Engineer: The target is a peptidase inhibitor family I36 protein from Nonomuraea, possibly one domain of it.

Target sequence: MNLSRSTAVALAAIAMTGPLLSTAGPAAARSASAWNCTSLSGSSDSTSDKGGRDVWAECHKGNEWVRAYFRAYKETLELEDHHGSDPNSVVAYLTVAGVGTARFEGAGLRDRSYDEGKAVSVKVCTSDSSTKVCHTQGGGRT

Starting binder: DDDDLERLLSEFKAFELSFQRLFEQFIQSGGDEETLENLISFSKSFRERMGDKMEKYLKSLKKKLQ

Predicted starting complex, target first:
Amino acid sequence: MNLSRSTAVALAAIAMTGPLLSTAGPAAARSASAWNCTSLSGSSDSTSDKGGRDVWAECHKGNEWVRAYFRAYKETLELEDHHGSDPNSVVAYLTVAGVGTARFEGAGLRDRSYDEGKAVSVKVCTSDSSTKVCHTQGGGRT
Amino acid sequence: DDDDLERLLSEFKAFELSFQRLFEQFIQSGGDEETLENLISFSKSFRERMGDKMEKYLKSLKKKLQ
Repeated sequence: MNLSRSTAVALAAIAMTGPLLSTAGPAAARSASAWNCTSLSGSSDSTSDKGGRDVWAECHKGNEWVRAYFRAYKETLELEDHHGSDPNSVVAYLTVAGVGTARFEGAGLRDRSYDEGKAVSVKVCTSDSSTKVCHTQGGGRT
Repeated sequence: DDDDLERLLSEFKAFELSFQRLFEQFIQSGGDEETLENLISFSKSFRERMGDKMEKYLKSLKKKLQ
């Protein structure tokens, strides 16, 4: 069996667009009661910023999710908040080596200017409450 | 514009990595219902977020091509 990277990408794209996964009825009885963060967070080389690395921290509970996504290209931080059952806003922290940590609250796209080659990590929290779930993901680079 | 393309491409790259991990969990669990639901929920959320980004990019490309 010869599986290439192109084949794996094509399979993922097909699964992504198909209604093949629409039969989720039995899973409703096991509704997600816990946030899943680690499997959905990661880092990778930037597509357009040679030497830079993107990093994202993402957490899901069923159909609700939050994400903080640092992209080395133009050094943007994108926060997304699809946690409608909690009125508190998503919170994220962007840590850049040699600069420090900045806190962001609420969905939005932010631009910051940093020197190249600095290690980056992001932390996303589902809210700013005592029941929040947070995940920190490293591996980014300006 | 080029910013829209970067965001679109980075979304596909992140999806590939996360979906692969969820699929591996599903296989390793022997087809557990919980891991299957994680795949389904993640795929639905990706479809929703990608629709907007894809449309933005294609509209910007249409403007450039006349």

Analyst: All structures and outcomes here are computed predictions, untested by experiment.

Engineer: The first round is A14Y/S41N. Binder Ala14 rests against target Trp56 and Tyr69, while Ser41 of the binder grazes target Gly62 and Asn63.

Analyst: It ranks better and becomes the current lead. The pose shifts: the tyrosine keeps target Trp56 and hydrogen-bonds to Glu58, while the asparagine has no steady partner. The new bond may help, but neither mutation is isolated.

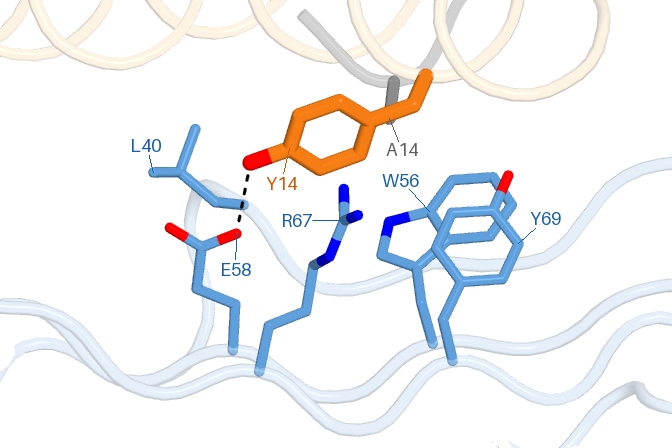
A14Y near target Trp56 and Glu58, with the old side chain gray, the new orange and target residues blue. The close-ups each come from a single predicted structure, whose polar contacts are dashed; some don't hold up in repeat predictions, and the text doesn't count them.

Engineer: What about L17I/S18Q/K53Y? The leucine contacts target Trp56, the serine brushes target Leu40, and the lysine forms salt bridges with target Glu78 and Glu80.

Analyst: Predicted binding is weaker, so the lead stays. The isoleucine keeps its partner, the glutamine bonds to target Leu40's backbone, and the tyrosine to target Arg67 and Glu80. Those hydrogen bonds may not repay the lost salt bridges.

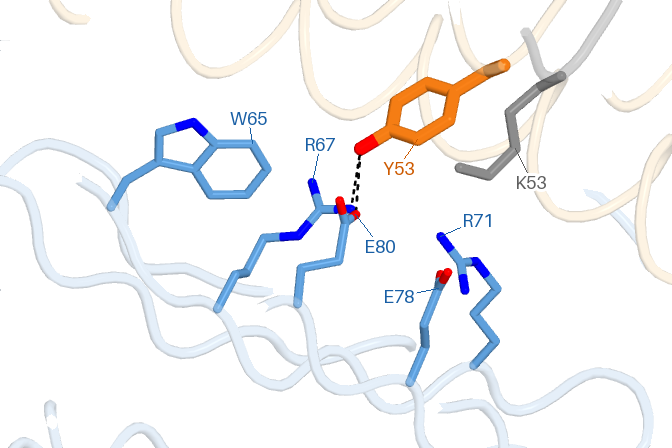
K53Y beside target Arg67, Glu78 and Glu80.

Engineer: And E6L/K13I/R21Q? Binder Glu6 hydrogen-bonds to target Ser48, the lysine to target Asp45 and Thr47, and the arginine to the target backbone at Thr38, Ser39 and Ser41.

Analyst: It ranks far worse and is dropped. No reliable pose emerges, perhaps because several polar anchors change at once.

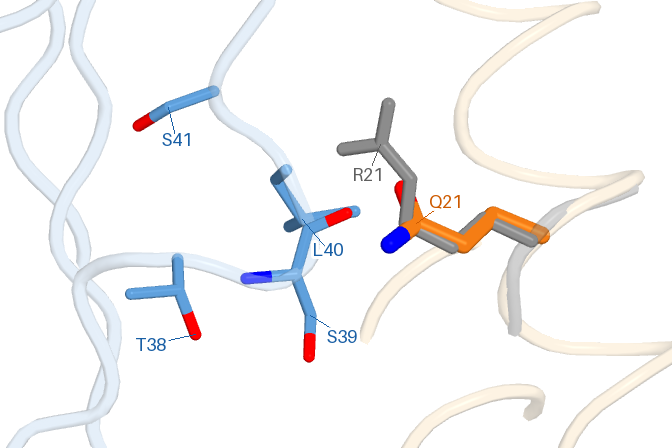
R21Q overlaid on the earlier pose, near target Thr38, Ser39 and Ser41.

Engineer: Next is R7M/Y14A/D52K. The arginine lies against target Arg71, the tyrosine engages target Trp56 and Glu58, and the aspartate has no steady contact.

Analyst: This comes out ahead in the prediction and takes the lead. The methionine keeps target Arg71, the restored alanine meets target Trp56 and Tyr69, and the lysine grazes target Hi­s82. Removing a positive charge beside Arg71 plausibly helps, though its share is unknown.

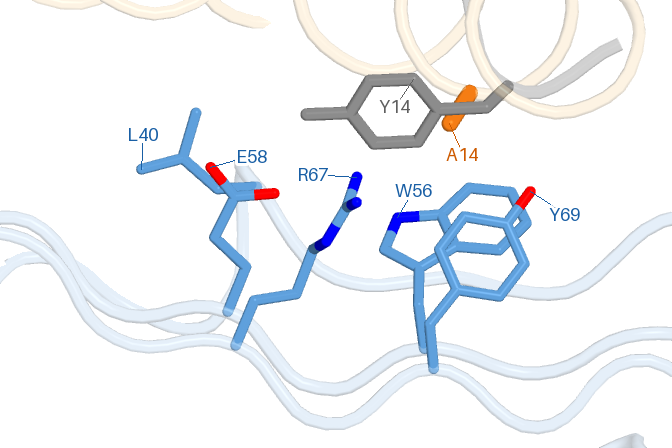
Y14A near target Trp56, Glu58 and Tyr69.

Engineer: How does R21L/K44L/R49K fare? Binder Arg21 bonds to target Ser41's backbone, binder Lys44 skims target Ala28, and binder Arg49 pairs with target Glu58 and contacts Trp65.

Analyst: Far worse in the ranking, so it is discarded. The binder cannot be placed confidently; losing both arginines' polar contacts is a possible cause.

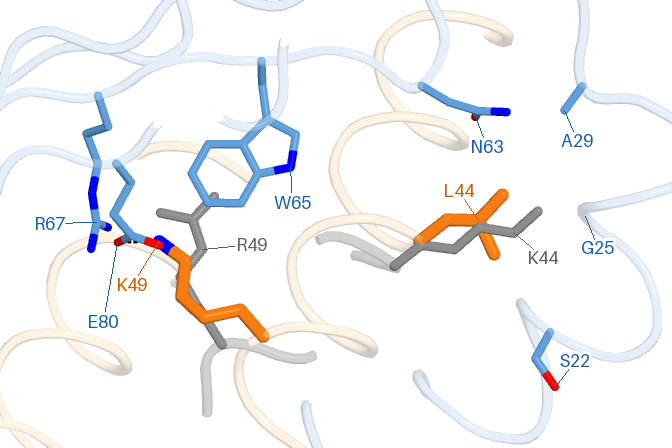
K44L/R49K near target Ala29, Trp65 and Arg67.

Engineer: Then D3I/K13L? The aspartate bonds to target Tyr73 and Lys74, the lysine to target Thr47 and Asp45's backbone.

Analyst: The pair is expected to reduce affinity and isn't kept. The isoleucine finds no steady partner, and the leucine merely leans on target Ser44. Hydrocarbon side chains probably suit these polar sites poorly, even though binder Asp4 takes over the salt bridge to target Lys74.

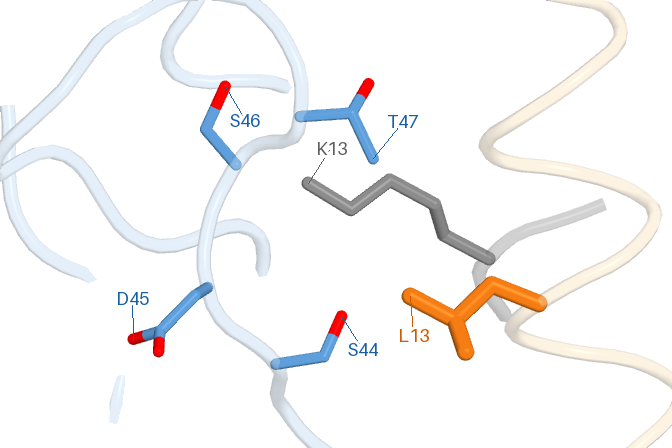
K13L beside target Ser44, Asp45 and Thr47.

Engineer: What of E24K/E33L/I40F? Binder Glu24 has no regular partner, binder Glu33 pairs with target Arg30, and the isoleucine touches target Ala28.

Analyst: The ranking hardly moves, and the lead stands. The new lysine stays free, the leucine loses the salt bridge, and the phenylalanine reaches target Leu21. Gains and losses may cancel.

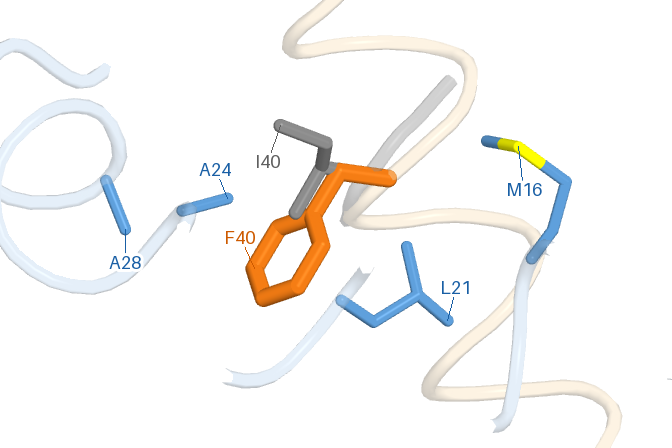
I40F near target Leu21 and Ala28.

Engineer: And K13Q/R49K? The original lysine bonds to target Asp45 and Thr47; the arginine engages target Glu58 and Trp65.

Analyst: Predicted binding is much weaker, so neither stays. The glutamine touches target Thr47 without either hydrogen bond. Binder Lys49 keeps target Trp65 but loses the Glu58 salt bridge, suggesting that positive charge alone cannot replace arginine's reach.

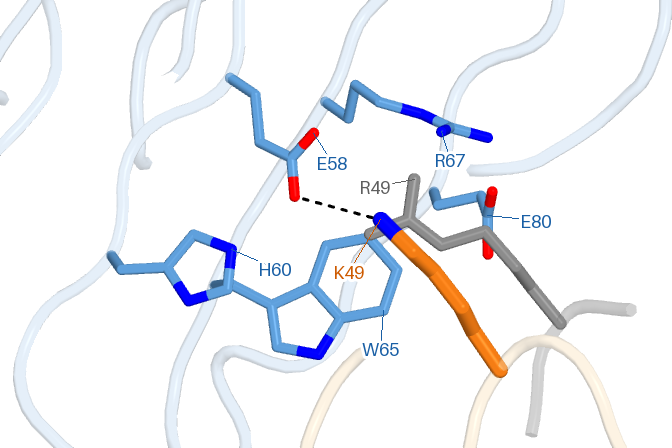
R49K near target Glu58, Trp65 and Arg67.

Engineer: Now S43T/K53Y. The serine grazes target Leu21; the lysine pairs with target Glu78 and Glu80.

Analyst: It ranks worse and is set aside. The threonine makes only glancing contacts, and the tyrosine hydrogen-bonds to target Glu78. Binder Lys52 picks up target Glu80, apparently without making up for the lost charge.

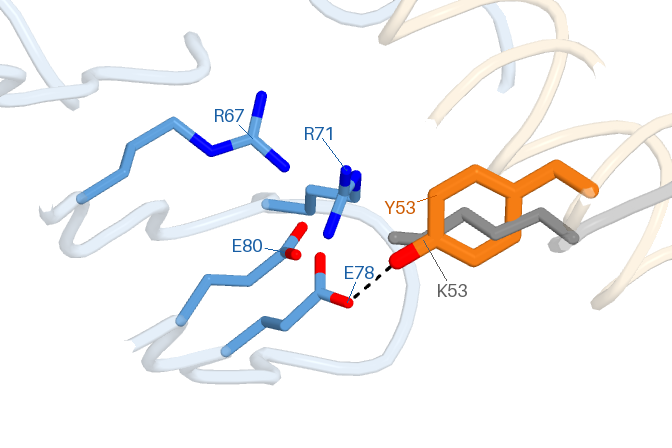
K53Y near target Glu78 and Glu80.

Engineer: What happens with L17H/Q25Y/R49D? The leucine contacts target Trp56, the glutamine bonds to target Ser39, and the arginine pairs with target Glu58.

Analyst: It falls far behind the current lead in the prediction, with no dependable pose. Aspartate could repel target Glu58, but the other mutations may contribute.

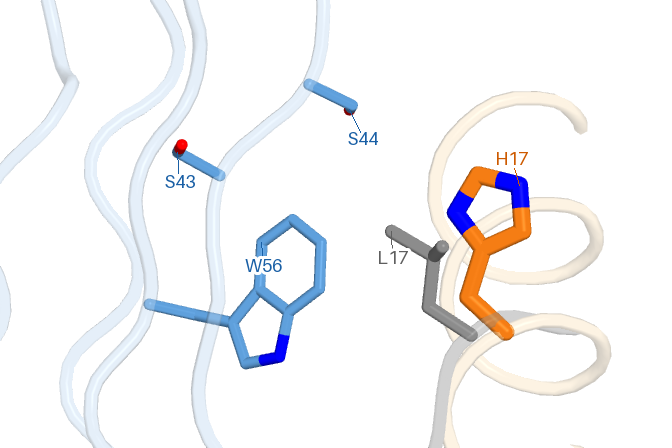
L17H overlaid on the earlier pose, beside target Trp56.

Engineer: How about Q20K/N41D? The glutamine lacks a steady contact, and the asparagine sits against target Gly62.

Analyst: Predicted binding is about the same, leaving the lead in place. The pose shifts and the aspartate adds a salt bridge to target Arg30, while the lysine stays unengaged. The contacts don't explain the lack of gain.

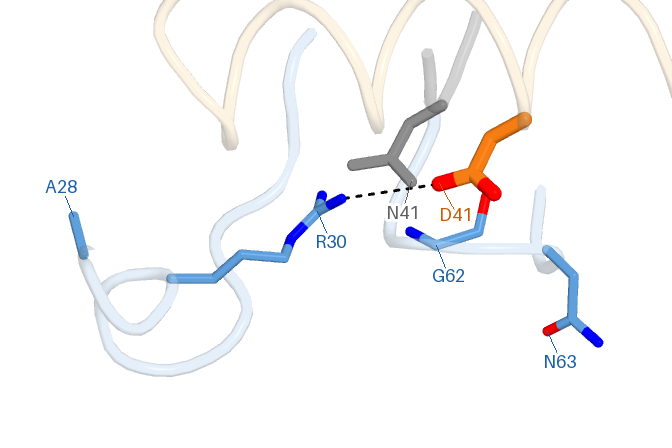
N41D near target Arg30 and Gly62.

Engineer: And M7V/E11M/F19L? The methionine touches target Arg71, the glutamate bridges target Arg67 and Arg71, and the phenylalanine meets target Met16.

Analyst: This is expected to reduce affinity greatly and is dropped. Its placement is uncertain. Removing the acid that pairs with those arginines is a plausible cause, though not isolated.

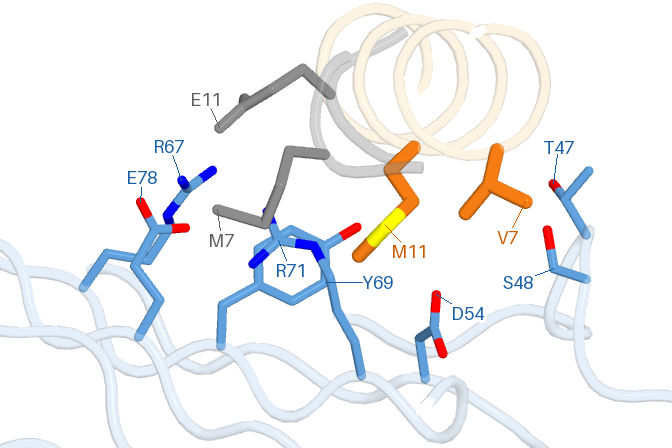
M7V/E11M overlaid on the earlier pose, near target Arg67 and Arg71.

Engineer: Next, A14M/S18V/L22H. The alanine lies against target Trp56 and Tyr69; the others contact target Leu40, the serine bonding to its backbone.

Analyst: It ranks far worse, so the lead holds. The methionine adds target Arg67, the valine loses the backbone bond, and the histidine bonds to target Ser39. Binder Leu17 and Gln25 lose their partners, so the added bulk may displace neighbors.

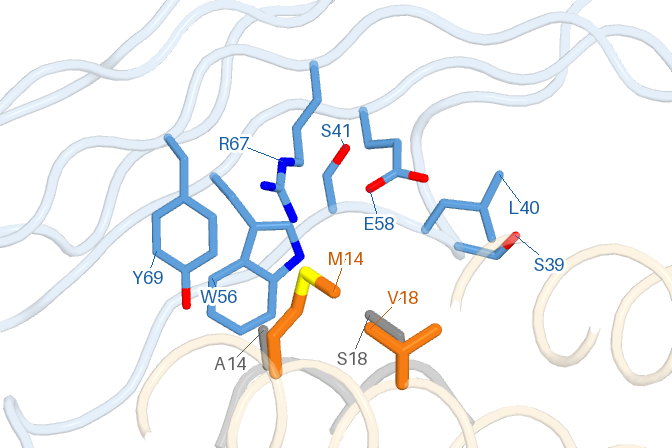
A14M/S18V near target Leu40, Trp56 and Tyr69.

Engineer: What about L17I/S45A? The leucine rests on target Trp56, the serine on target Trp65.

Analyst: Predicted binding is stronger, making this the current lead. Both tryptophan contacts persist, and binder Arg49 now also lies against target Arg67. Alanine may suit the helix and the aromatic surface better, but the contacts don't settle which mutation helps.

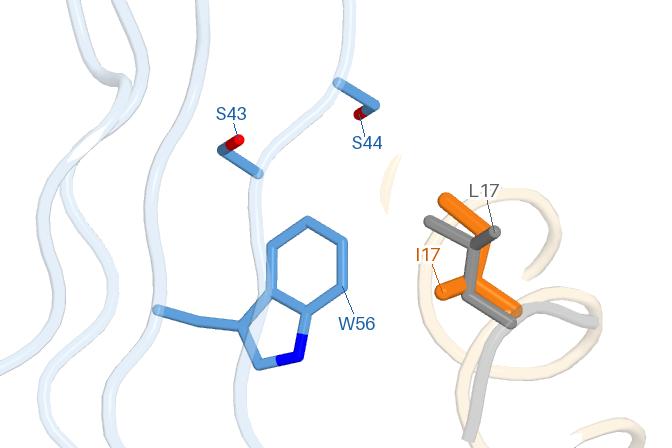
L17I beside target Ser44 and Trp56.

Engineer: Then R21N/D32S/E37Q? The arginine touches target Ser39 and bonds to Ser41's backbone, the aspartate sits unengaged in a loop, and the glutamate skims target Ala29, Ser31 and Ala32.

Analyst: It ranks about level and isn't adopted. The asparagine bonds to target Ser39's backbone, the serine stays free, and the glutamine meets target Ala27, Ala28 and Ser31. At binder position 21, a backbone bond may matter more than charge.

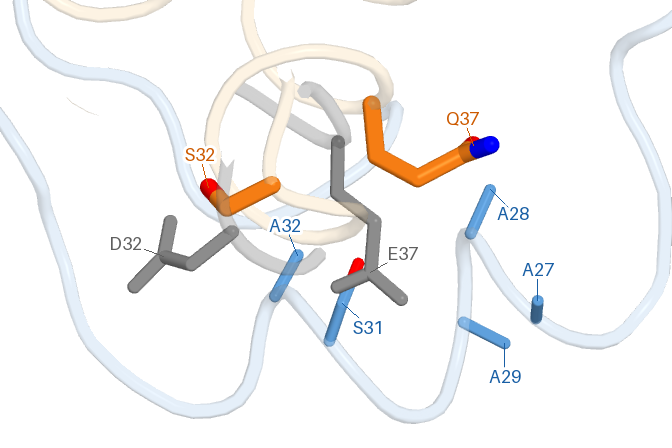
D32S/E37Q near target Ala27, Ala28 and Ser31.

Engineer: And S18Q/F42N? The serine bonds to target Leu40's backbone; the phenylalanine contacts target Leu40 and His60.

Analyst: Expected affinity is essentially unchanged, and the lead remains. The glutamine keeps the backbone bond and adds one to target Glu58, perhaps offsetting the asparagine's loss of target His60.

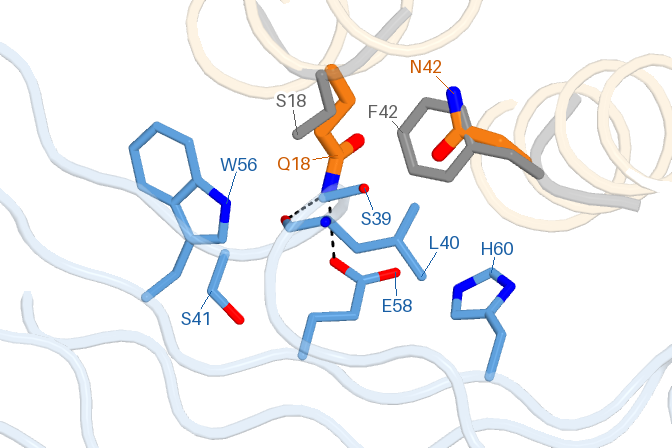
S18Q/F42N near target Leu40, Glu58 and His60.

Engineer: What of F42N/K53Y? The phenylalanine touches target Leu40 and His60, and the lysine pairs with target Glu78.

Analyst: This comes out behind in the prediction and is dropped. The asparagine keeps only target Leu40, and the tyrosine replaces the salt bridge with a hydrogen bond. Since F42N is tolerated alongside S18Q, K53Y is the likelier cause.

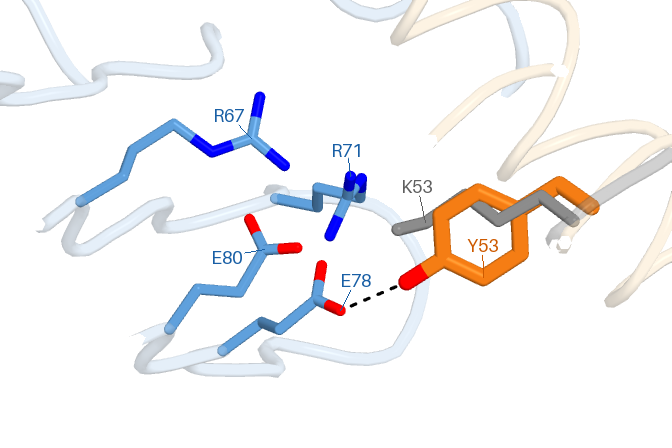
K53Y beside target Arg71 and Glu78.

Engineer: And Q25D/K53Y? The glutamine bonds to target Ser39, the lysine to target Glu78.

Analyst: It ranks worse and isn't kept. The pose shifts, with the aspartate still bonded to target Ser39. The tyrosine again offers target Glu78 only a hydrogen bond, which points to the lost charge.

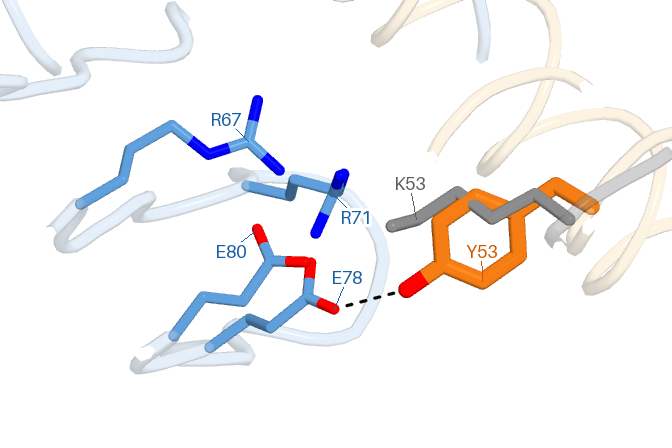
K53Y among target Arg67, Arg71, Glu78 and Glu80.

Engineer: Which design is best overall?

Analyst: The lead from the L17I/S45A round, carrying R7M/L17I/S41N/S45A/D52K. It ranks far better than the start and has a confidently predicted interface.

Final binder: DDDDLEMLLSEFKAFEISFQRLFEQFIQSGGDEETLENLINFSKAFRERMGKKMEKYLKSLKKKLQ

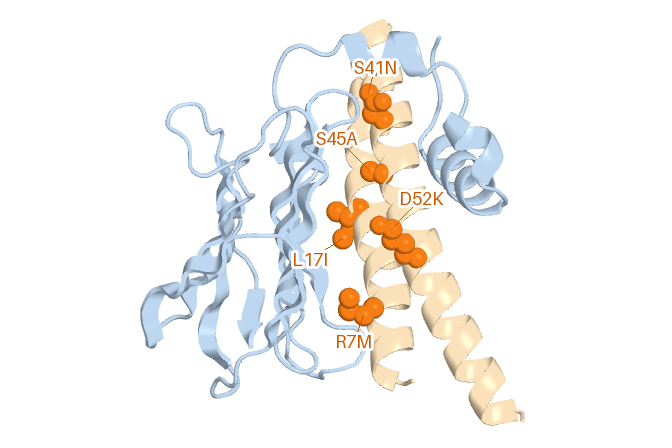
The final complex, target pale blue and binder pale orange, with side chains that differ from the start as orange spheres.

Engineer: What does this target want from a binder?

Analyst: The predictions favor modest nonpolar side chains against the target's tryptophans: binder Ala14 and Ile17 on target Trp56, and binder Ala45 on target Trp65, although tyrosine at position 14 also appears in a lead. Binder Met7 covers target Arg71, and binder Leu22 and Phe42 meet target Leu40.

Around these, they favor matched charges: binder Glu11 for target Arg67 and Arg71, binder Arg49 for target Glu58, and binder Lys53 for target Glu78. They also favor hydrogen bonds to the target backbone, from binder Lys13, serine or glutamine at 18, and arginine or asparagine at 21.

They disfavor replacing binder Lys13 or Arg49, putting tyrosine at 53, and trading polar anchors for hydrophobic residues. Because the mutations come in groups, each single-position preference remains an inference.